# Varying a nanobody against SUMO

The target was small ubiquitin-related modifier (SUMO).

Target sequence: MSDQEAKPSTEDLGDKKEGEYIKLKVIGQDSSEIHFKVKMTTHLKKLKESYCQRQGVPMNSLRFLFEGQRIADNHTPKELGMEEEDVIEVYQEQTGGHSTI

Starting nanobody, numbered sequentially along the chain rather than by an antibody scheme: QVQLQESGGGLVQPGGSLRLSCAASGFISDRRALNWVRQAPGEGREWVSSIRLADGTTYYADSVKGRFTIARDNVKNTLYLLMDSLKSDDTAVYYCANGRPLYLERVRFFANWGQGTQVTVSS

Predicted structure:
């Protein structure tokens, strides 16, 4: 058996109305990969909340980056120019007094 | 919505040459890069080369630098990999994929993978 066959989970975070959906890949420092289907106009707060819930950690313990930039709760995939299969990187917040930029 | 299809693989002798093609269907924004990745039998995926669509900047893995050339034809919406001076350890399935330029070499961050084309270098 290949141990490379991890199957990522997929969450549907958009409402069920008409609209363009994309799949985003959320990749943590532990190489975990969770997939989310989101509507292009949905606030990414729901994705961040769902990811944190799955990991069993508080929302403020993680930072989510797209192309090196922090994702705010009210950002949407459309505003950020996200496309199908784009990657969101997840990092732990620094404990040394760092602020988010 | 974007689909990538590789072609042009085959059997070639050491020292020979091949040109791989990757036809793209659909729009690919100029904020992305197009990439070649290869996978030898029993190995993980190895990044080979990338081209940044915004300005055409090219990048190569050390193992292929000087021997391979990445290029694109915007009219045909096609990516190429010109492979010269092929060696037996270039034998692999070659894939094209797109990704963000920040993620060069990080192949698990790539998207829209094609089905691959087999390149076999043997005497």
């Amino acid at each position: 058996m290949s141990d490379q066959e991890a199957k990522p989970s997929t969450e549907d975070l958009g409402d069920k109305k008409e609209g363009e959906y994309i799949k985003l890949k959320v990749i943590g420092q532990d190489s975990s990969e969770i997939h989310f289907k989101v509507k292009m106009t949905t606030h990414l707060k729901k994705l961040k909340e769902s990811y944190c819930q799955r990991q069993g950690v508080p929302m403020n313990s993680l930072r989510f980056l797209f192309e090196g930039q922090r994702i705010a709760d009210n950002h949407t995939p459309k505003e950020l120019g996200m496309e199908e299969e784009d990657v969101i990187e997840v990092y732990q917040e620094q404990t040394g007094g760092h602020s988010t930029i | 919505q974007v689909q990538l299809q590789e072609s042009g693989g085959g059997l070639v002798q050491p020292g020979g040459s091949l040109r791989l093609s990757c036809a793209a269907s659909g729009f690919i924004s100029d904020r992305r890069a197009l990439n070649w990745v290869r996978q030898a039998p029993g190995e993980g995926r190895e990044w080979v080369s990338s081209i940044r669509l915004a300005d055409g900047t090219t990048y190569y893995a050390d193992s292929v630098k000087g021997r391979f050339t990445i290029a694109r034809d915007n009219v045909k919406n096609t990516l190429y990999l010109l492979m010269d001076s092929l060696k037996s350890d270039d034998t692999a399935v070659y894939y094209c994929a797109n990704g963000r330029p920040l993620y060069l070499e990080r192949v698990r961050f790539f998207a829209n993978w094609g089905q691959g084309t087999q390149v076999t270098v043997s005497s």

Nothing here was measured: every structure and every outcome is a computed prediction.

## Step 1: R100E

R100E reversed a charge in the binder's CDR3 loop. Arg100 had rested against the target's Phe66 and Glu67, formed salt bridges with Glu67 and Asp86, and hydrogen-bonded to the backbone of Gly81.

When the mutation was introduced, predicted binding declined, so the starting sequence remained the working design. The variant could not be placed reliably on the target. Glutamate probably failed to replace arginine's bonds, since it cannot pair with acidic side chains or donate a hydrogen bond to a backbone carbonyl.

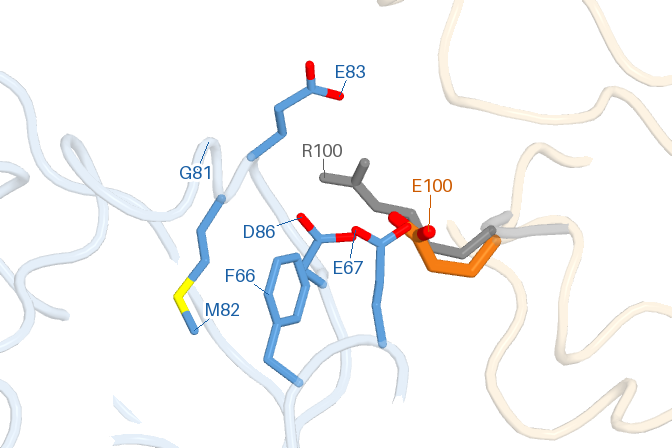
R100E laid onto the earlier pose, with the old side chain gray, the new one orange, and target residues including Phe66, Glu67 and Asp86 blue. In every panel, a dashed line is a polar contact in that particular model; the description keeps to bonds found in a majority of the models.

## Step 2: Y103D

Y103D replaced a CDR3 tyrosine that only grazed the target's Glu67, Val87 and Glu89.

Computationally, this variant bound less favorably than the working design, and it was dropped. No dependable pose emerged, but removing the ring and bringing a negative charge near the target's glutamates may both have hurt.

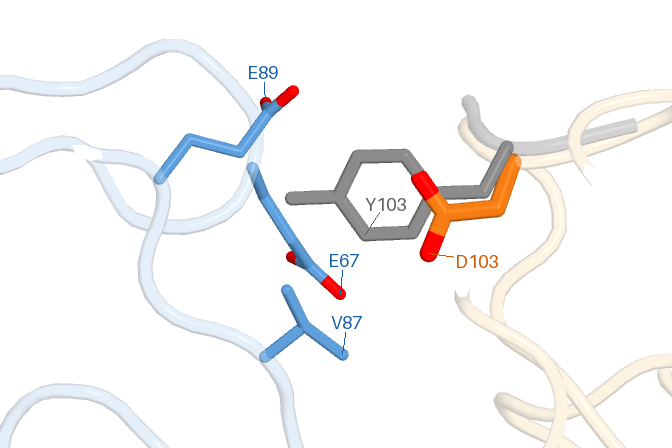
Y103D beside the target's Glu67, Val87 and Glu89.

## Step 3: R106N, F110E and A111Y

R106N, F110E and A111Y came together in CDR3. Arg106 had formed a salt bridge with the target's Glu89, the backbone of Phe110 had hydrogen-bonded to target Lys25, and Ala111 had brushed target Glu85.

Were the binder to take on all three, the predicted result would be weaker binding, so none was kept. The variant's placement was uncertain. Losing the salt bridge is a plausible cause, as is adding acid against an acidic surface, but the effects could not be separated.

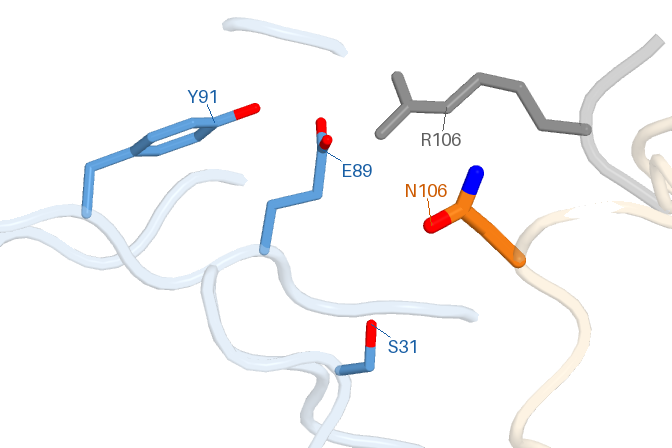
R106N laid onto the earlier pose, near the target's Ser31, Glu89 and Tyr91.

## Step 4: R31K, F109L and N112M

This step combined R31K in CDR1 with F109L and N112M in CDR3. Arg31 had scarcely reached the target's Leu80 and Gly81, Phe109 had lain across target Ile27, Val87 and Glu89, and Asn112 had no lasting contact.

The predicted outcome was a gain of affinity, and the triple mutant became the working design. Lys31 hydrogen-bonded to the backbone of target Gly81, and Met112 settled against target Glu84 and Glu85, whose side chains have greasy stems behind their charged tips. Leu109 kept only the contact with Glu89. The new contacts may have outweighed that lost packing, though no single mutation could be credited.

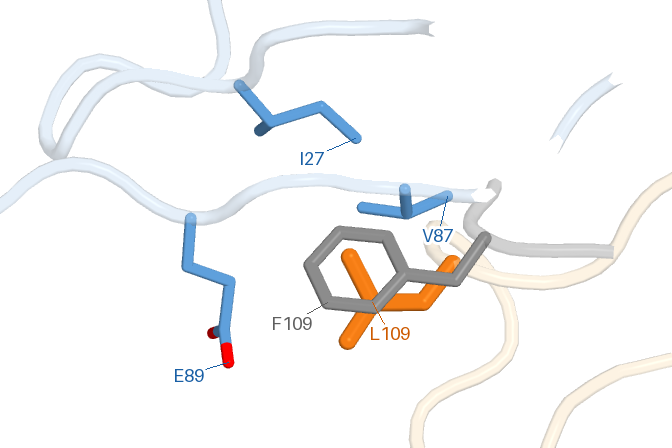
F109L beside the target's Ile27, Val87 and Glu89.

## Step 5: R32N

R32N put a short, neutral side chain in CDR1, where Arg32 had formed salt bridges with Glu83 and Asp86 in a target loop.

If tested, this variant would be expected to come out far behind the working design, and it was set aside. It had no trustworthy pose. Asparagine presumably lacked both the charge and the reach to hold those acids together.

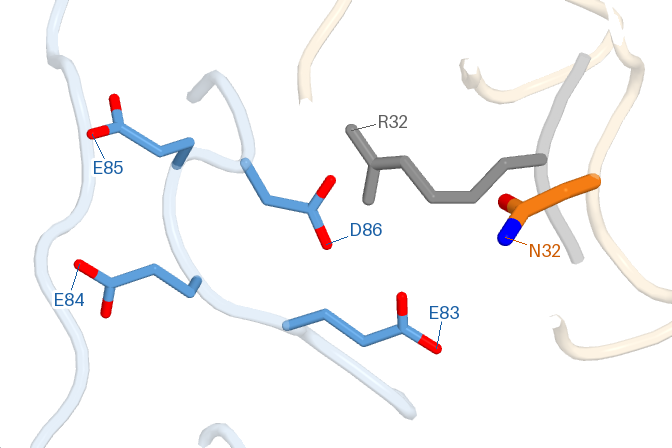
R32N facing the target loop from Glu83 to Asp86.

## Step 6: P101N, R106D and L109N

P101N, R106D and L109N all fell in CDR3. Pro101 had lightly touched the target's Glu67, while Arg106 had paired with target Glu89 and Leu109 had leaned on the same residue.

When these entered the working design, predicted binding fell sharply, and they were discarded. The bound arrangement was unresolved. Asp106 may have repelled Glu89, but losing proline's stiffness or leucine's nonpolar surface could also have contributed.

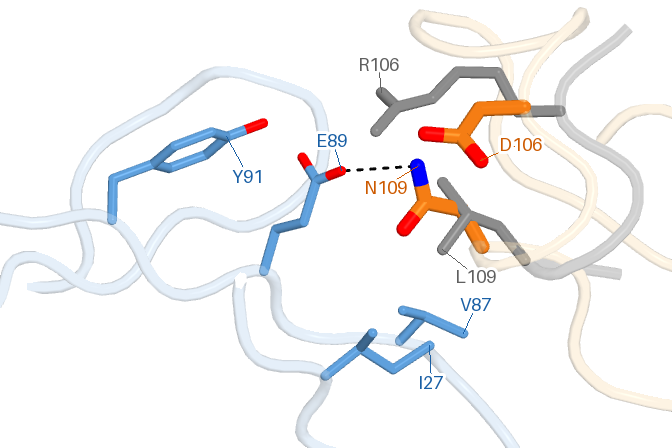
L109N and R106D near the target's Ile27, Val87, Glu89 and Tyr91.

## Step 7: R100S

R100S shortened the binder's Arg100. In the working design it lay against the target's Phe66 and Glu67, bonded to the Gly81 backbone, and formed salt bridges with Glu67, Glu83 and Asp86.

Computationally, the serine variant bound far less favorably, and arginine stayed. No reliable pose was found. Serine adds no negative charge, which suggests that losing arginine's interactions was costly even without repulsion.

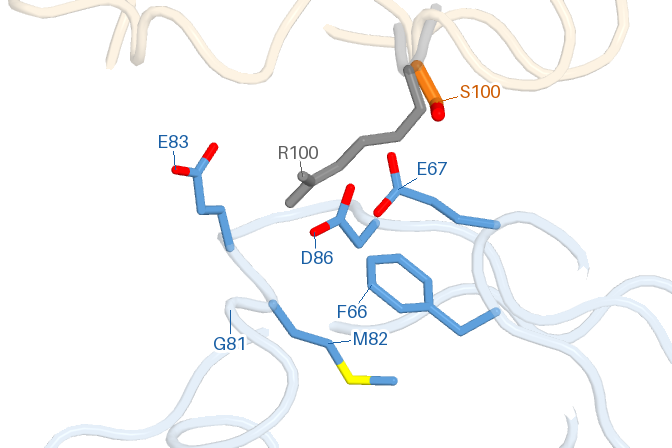
R100S laid onto the earlier pose, among target residues including Glu67, Glu83 and Asp86.

## Step 8: R32Y

R32Y put an aromatic ring in place of the CDR1 arginine that paired with the target's Glu83 and Asp86.

Were the binder to adopt it, a large loss of binding would be expected, so the working design stood. The modelled placement was too doubtful to read. Tyrosine is longer than asparagine but also neutral, pointing to positive charge as the likely missing ingredient.

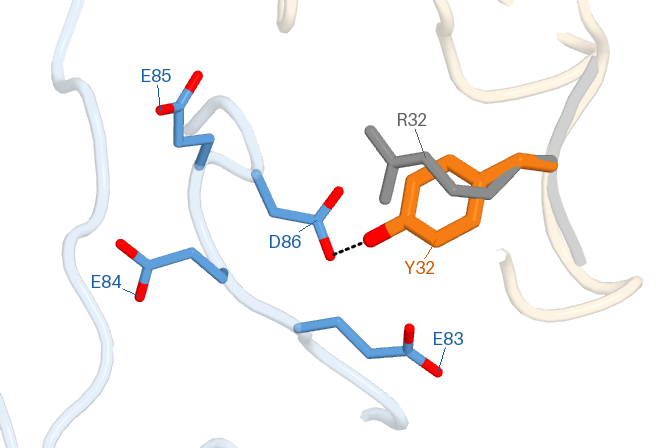
R32Y beside the target's Glu83, Glu84, Glu85 and Asp86.

## Step 9: R100K

R100K kept the positive charge at the CDR3 position that engaged the target's Phe66, Glu67, Gly81, Glu83 and Asp86.

The prediction was a large loss of affinity, and Arg100 was retained. Again there was no convincing pose. Charge alone apparently did not suffice: arginine's flat guanidinium group can donate hydrogen bonds to several partners while packing against a ring, which lysine's compact amine does less well.

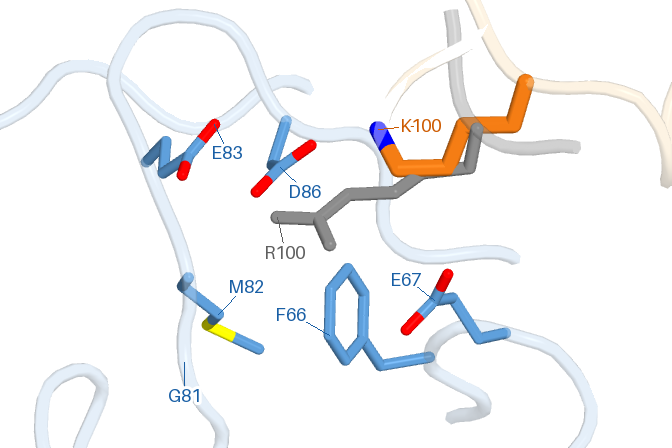
R100K laid onto the earlier pose, near target residues including Phe66, Glu67, Gly81 and Asp86.

## Step 10: L102V

L102V trimmed a CDR3 leucine that rested on the target's Glu67.

In a test, this variant would be expected to finish about level with the working design, which stayed as it was. Val102 still lay against Glu67, and the binder's Arg32 added a hydrogen bond to the backbone of target Glu84. Leucine's extra bulk seemed to contribute little.

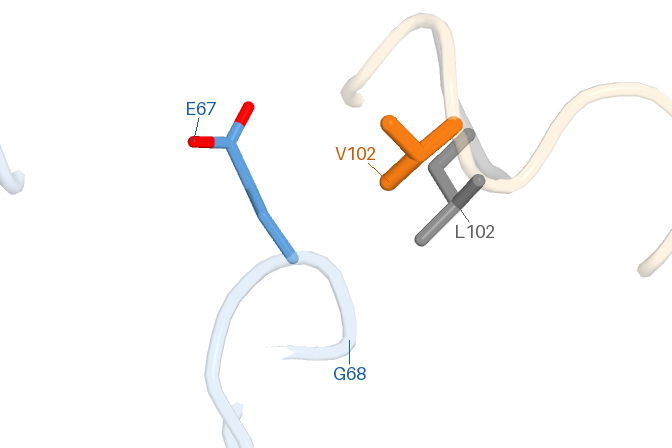
L102V next to the target's Glu67 and Gly68.

## Step 11: L102S

L102S exchanged the same leucine, still against target Glu67, for a small polar residue.

When serine was introduced, predicted binding improved, and this became the working design. Ser102 hydrogen-bonded to Glu67, suggesting that a hydroxyl suited this acid better than either hydrocarbon had.

Neighboring contacts shifted too. The binder's Arg100 now packed against target Asp86, Tyr103 hydrogen-bonded to that same residue, and Leu109 met target Val87. In exchange, Arg100 lost its salt bridge to Glu83, and Tyr103 lost a hydrogen bond to the Glu67 backbone.

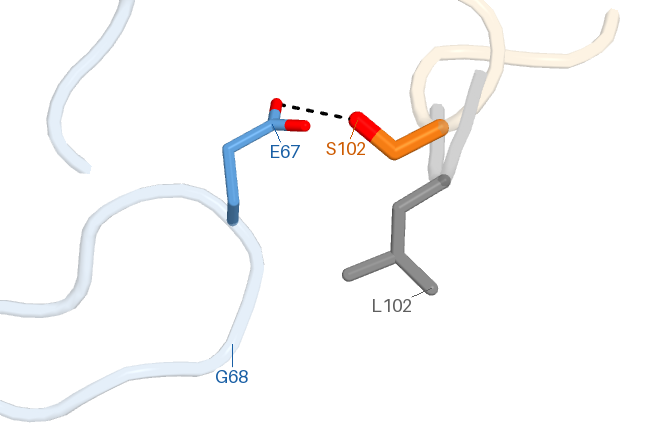
L102S next to the target's Glu67 and Gly68.

## Step 12: K31S

K31S removed a CDR1 lysine that hydrogen-bonded to the backbone of target Gly81 and by now also formed a salt bridge with Glu83.

Computationally, the variant bound less favorably, so Lys31 stayed. The binder's new Ser31 hydrogen-bonded to Glu83, and Arg32 gained a bond to the target's Glu84 backbone. However, Arg100 lost its packing against target Phe66 and Asp86, and Tyr103 lost its bond to Asp86. A short, neutral side chain was probably a poor substitute for one that reached both backbone and acid.

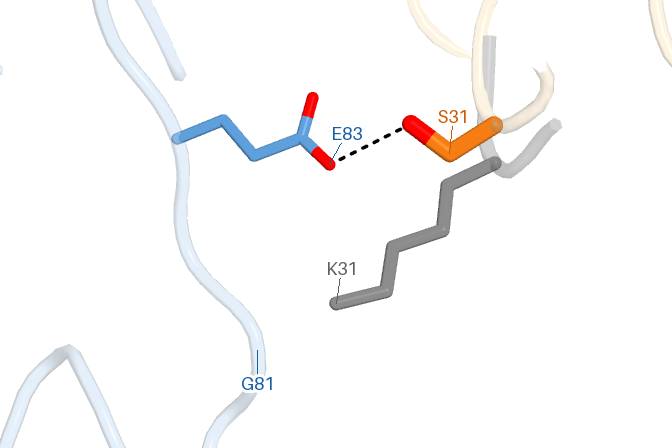
K31S beside the target's Gly81 and Glu83.

## Step 13: Y103G

Y103G removed the side chain of the binder's Tyr103. This residue now hydrogen-bonded to target Asp86 and the Val87 backbone, and also packed against Val87.

Were the binder to take on glycine, the predicted result would be weaker binding, and the mutation was not kept. Gly103 made no persistent contact. The binder's Arg106 gained a hydrogen bond to target Tyr91, Leu109 moved from Val87 to Glu89, and Arg100 lost its packing against Asp86. Together with Y103D, this suggested that tyrosine's ring and hydroxyl helped seat the loop.

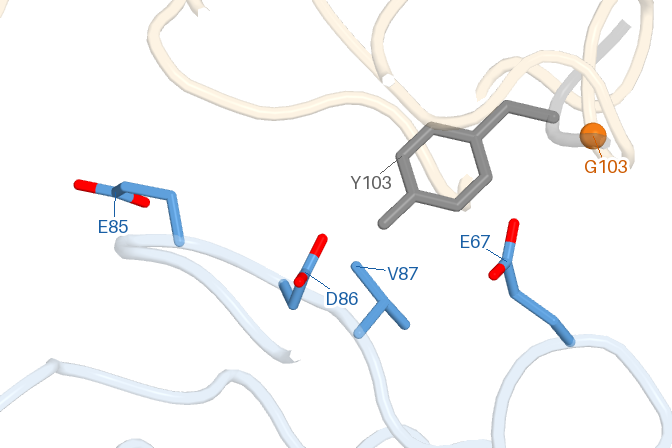
Y103G near the target's Glu67, Glu85, Asp86 and Val87.

## Step 14: R32Y with Ser102 present

R32Y was made again, now in the design carrying Ser102. The binder's Arg32 still formed salt bridges with target Glu83 and Asp86.

The predicted outcome was a steep drop in affinity, and arginine remained. This time a pose could be read: Tyr32 lay against both acids and hydrogen-bonded to Asp86. Meanwhile, Asp86 lost its packing with the binder's Arg100 and its bond to Tyr103, and Met112 came off target Glu84. Touching the same residues apparently could not replace pairing with their charges.

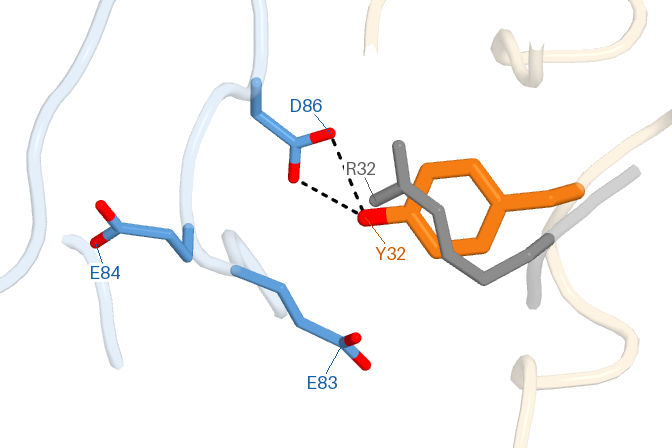
R32Y beside the target's Glu83, Glu84 and Asp86.

## Step 15: S29T, S102T and F110V

S29T in CDR1 joined S102T and F110V in CDR3. Ser29 had hydrogen-bonded to target Glu83, Ser102 to target Glu67, and the Phe110 backbone to target Lys25.

If tested, the combination would be expected to trail the working design by a wide margin, and it was dropped. With no credible pose, contacts could not explain the result. All three new side chains branch close to the backbone and might have altered the loops' shapes, but none could be blamed individually.

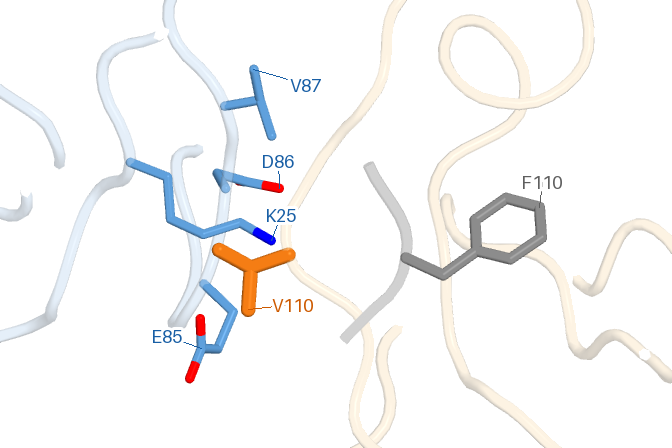
F110V laid onto the earlier pose, near the target's Lys25, Glu85, Asp86 and Val87.

## Step 16: L109F

L109F returned this CDR3 position to its starting residue. Leu109 had been resting only on the target's Val87.

When phenylalanine was put back, predicted binding improved, and the mutation was kept. Phe109 spanned Ile27, Val87 and Glu89 on the target's strands, probably because its broad ring covered a patch too wide for leucine. This suggests that the gain in step 4 came from R31K, N112M or both, despite F109L.

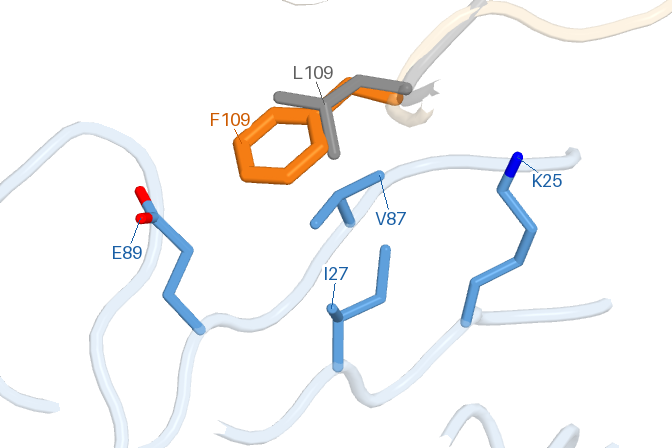
L109F beside the target's Lys25, Ile27, Val87 and Glu89.

## What this target wants from a binder

The design from step 16 was the best overall. It differed from the start by R31K, L102S and N112M and ranked far above it, although its predicted interface was only moderately confident.

Final sequence: QVQLQESGGGLVQPGGSLRLSCAASGFISDKRALNWVRQAPGEGREWVSSIRLADGTTYYADSVKGRFTIARDNVKNTLYLLMDSLKSDDTAVYYCANGRPSYLERVRFFAMWGQGTQVTVSS

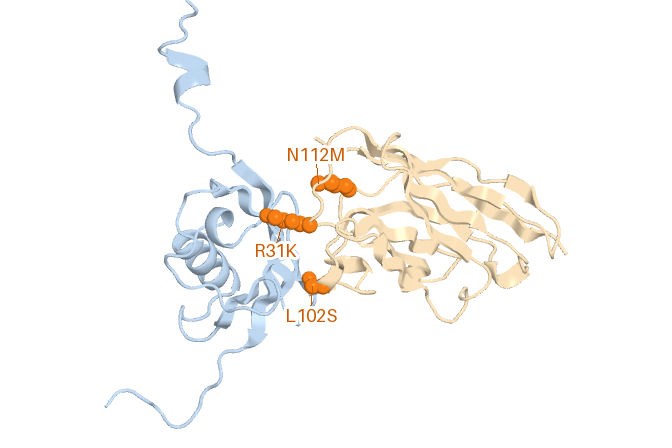
The final complex, with the target pale blue, the binder pale orange, and side chains that differ from the start as orange spheres.

Above all, the predictions favored arginine at binder positions 32 and 100, facing the acidic loop residues Glu67, Glu83 and Asp86 of the target. Every replacement fared worse, including lysine at 100. At binder position 31, lysine was preferred to serine.

Around those charges, they favored serine at 102 to bond with target Glu67, tyrosine at 103 to engage Asp86 and Val87, and phenylalanine at 109 to cover the strand patch around Ile27. The binder's Met112 lay against target Glu84 and Glu85, Ser29 bonded to Glu83, and the Phe110 backbone bonded to Lys25, but none of these positions was varied alone.

The predictions argued against neutral residues at 32, against stripping the ring from 103 or 109, and against adding acids to CDR3. Every variant that gained an acid there ranked lower, though each also gave up a side chain that may have mattered in its own right.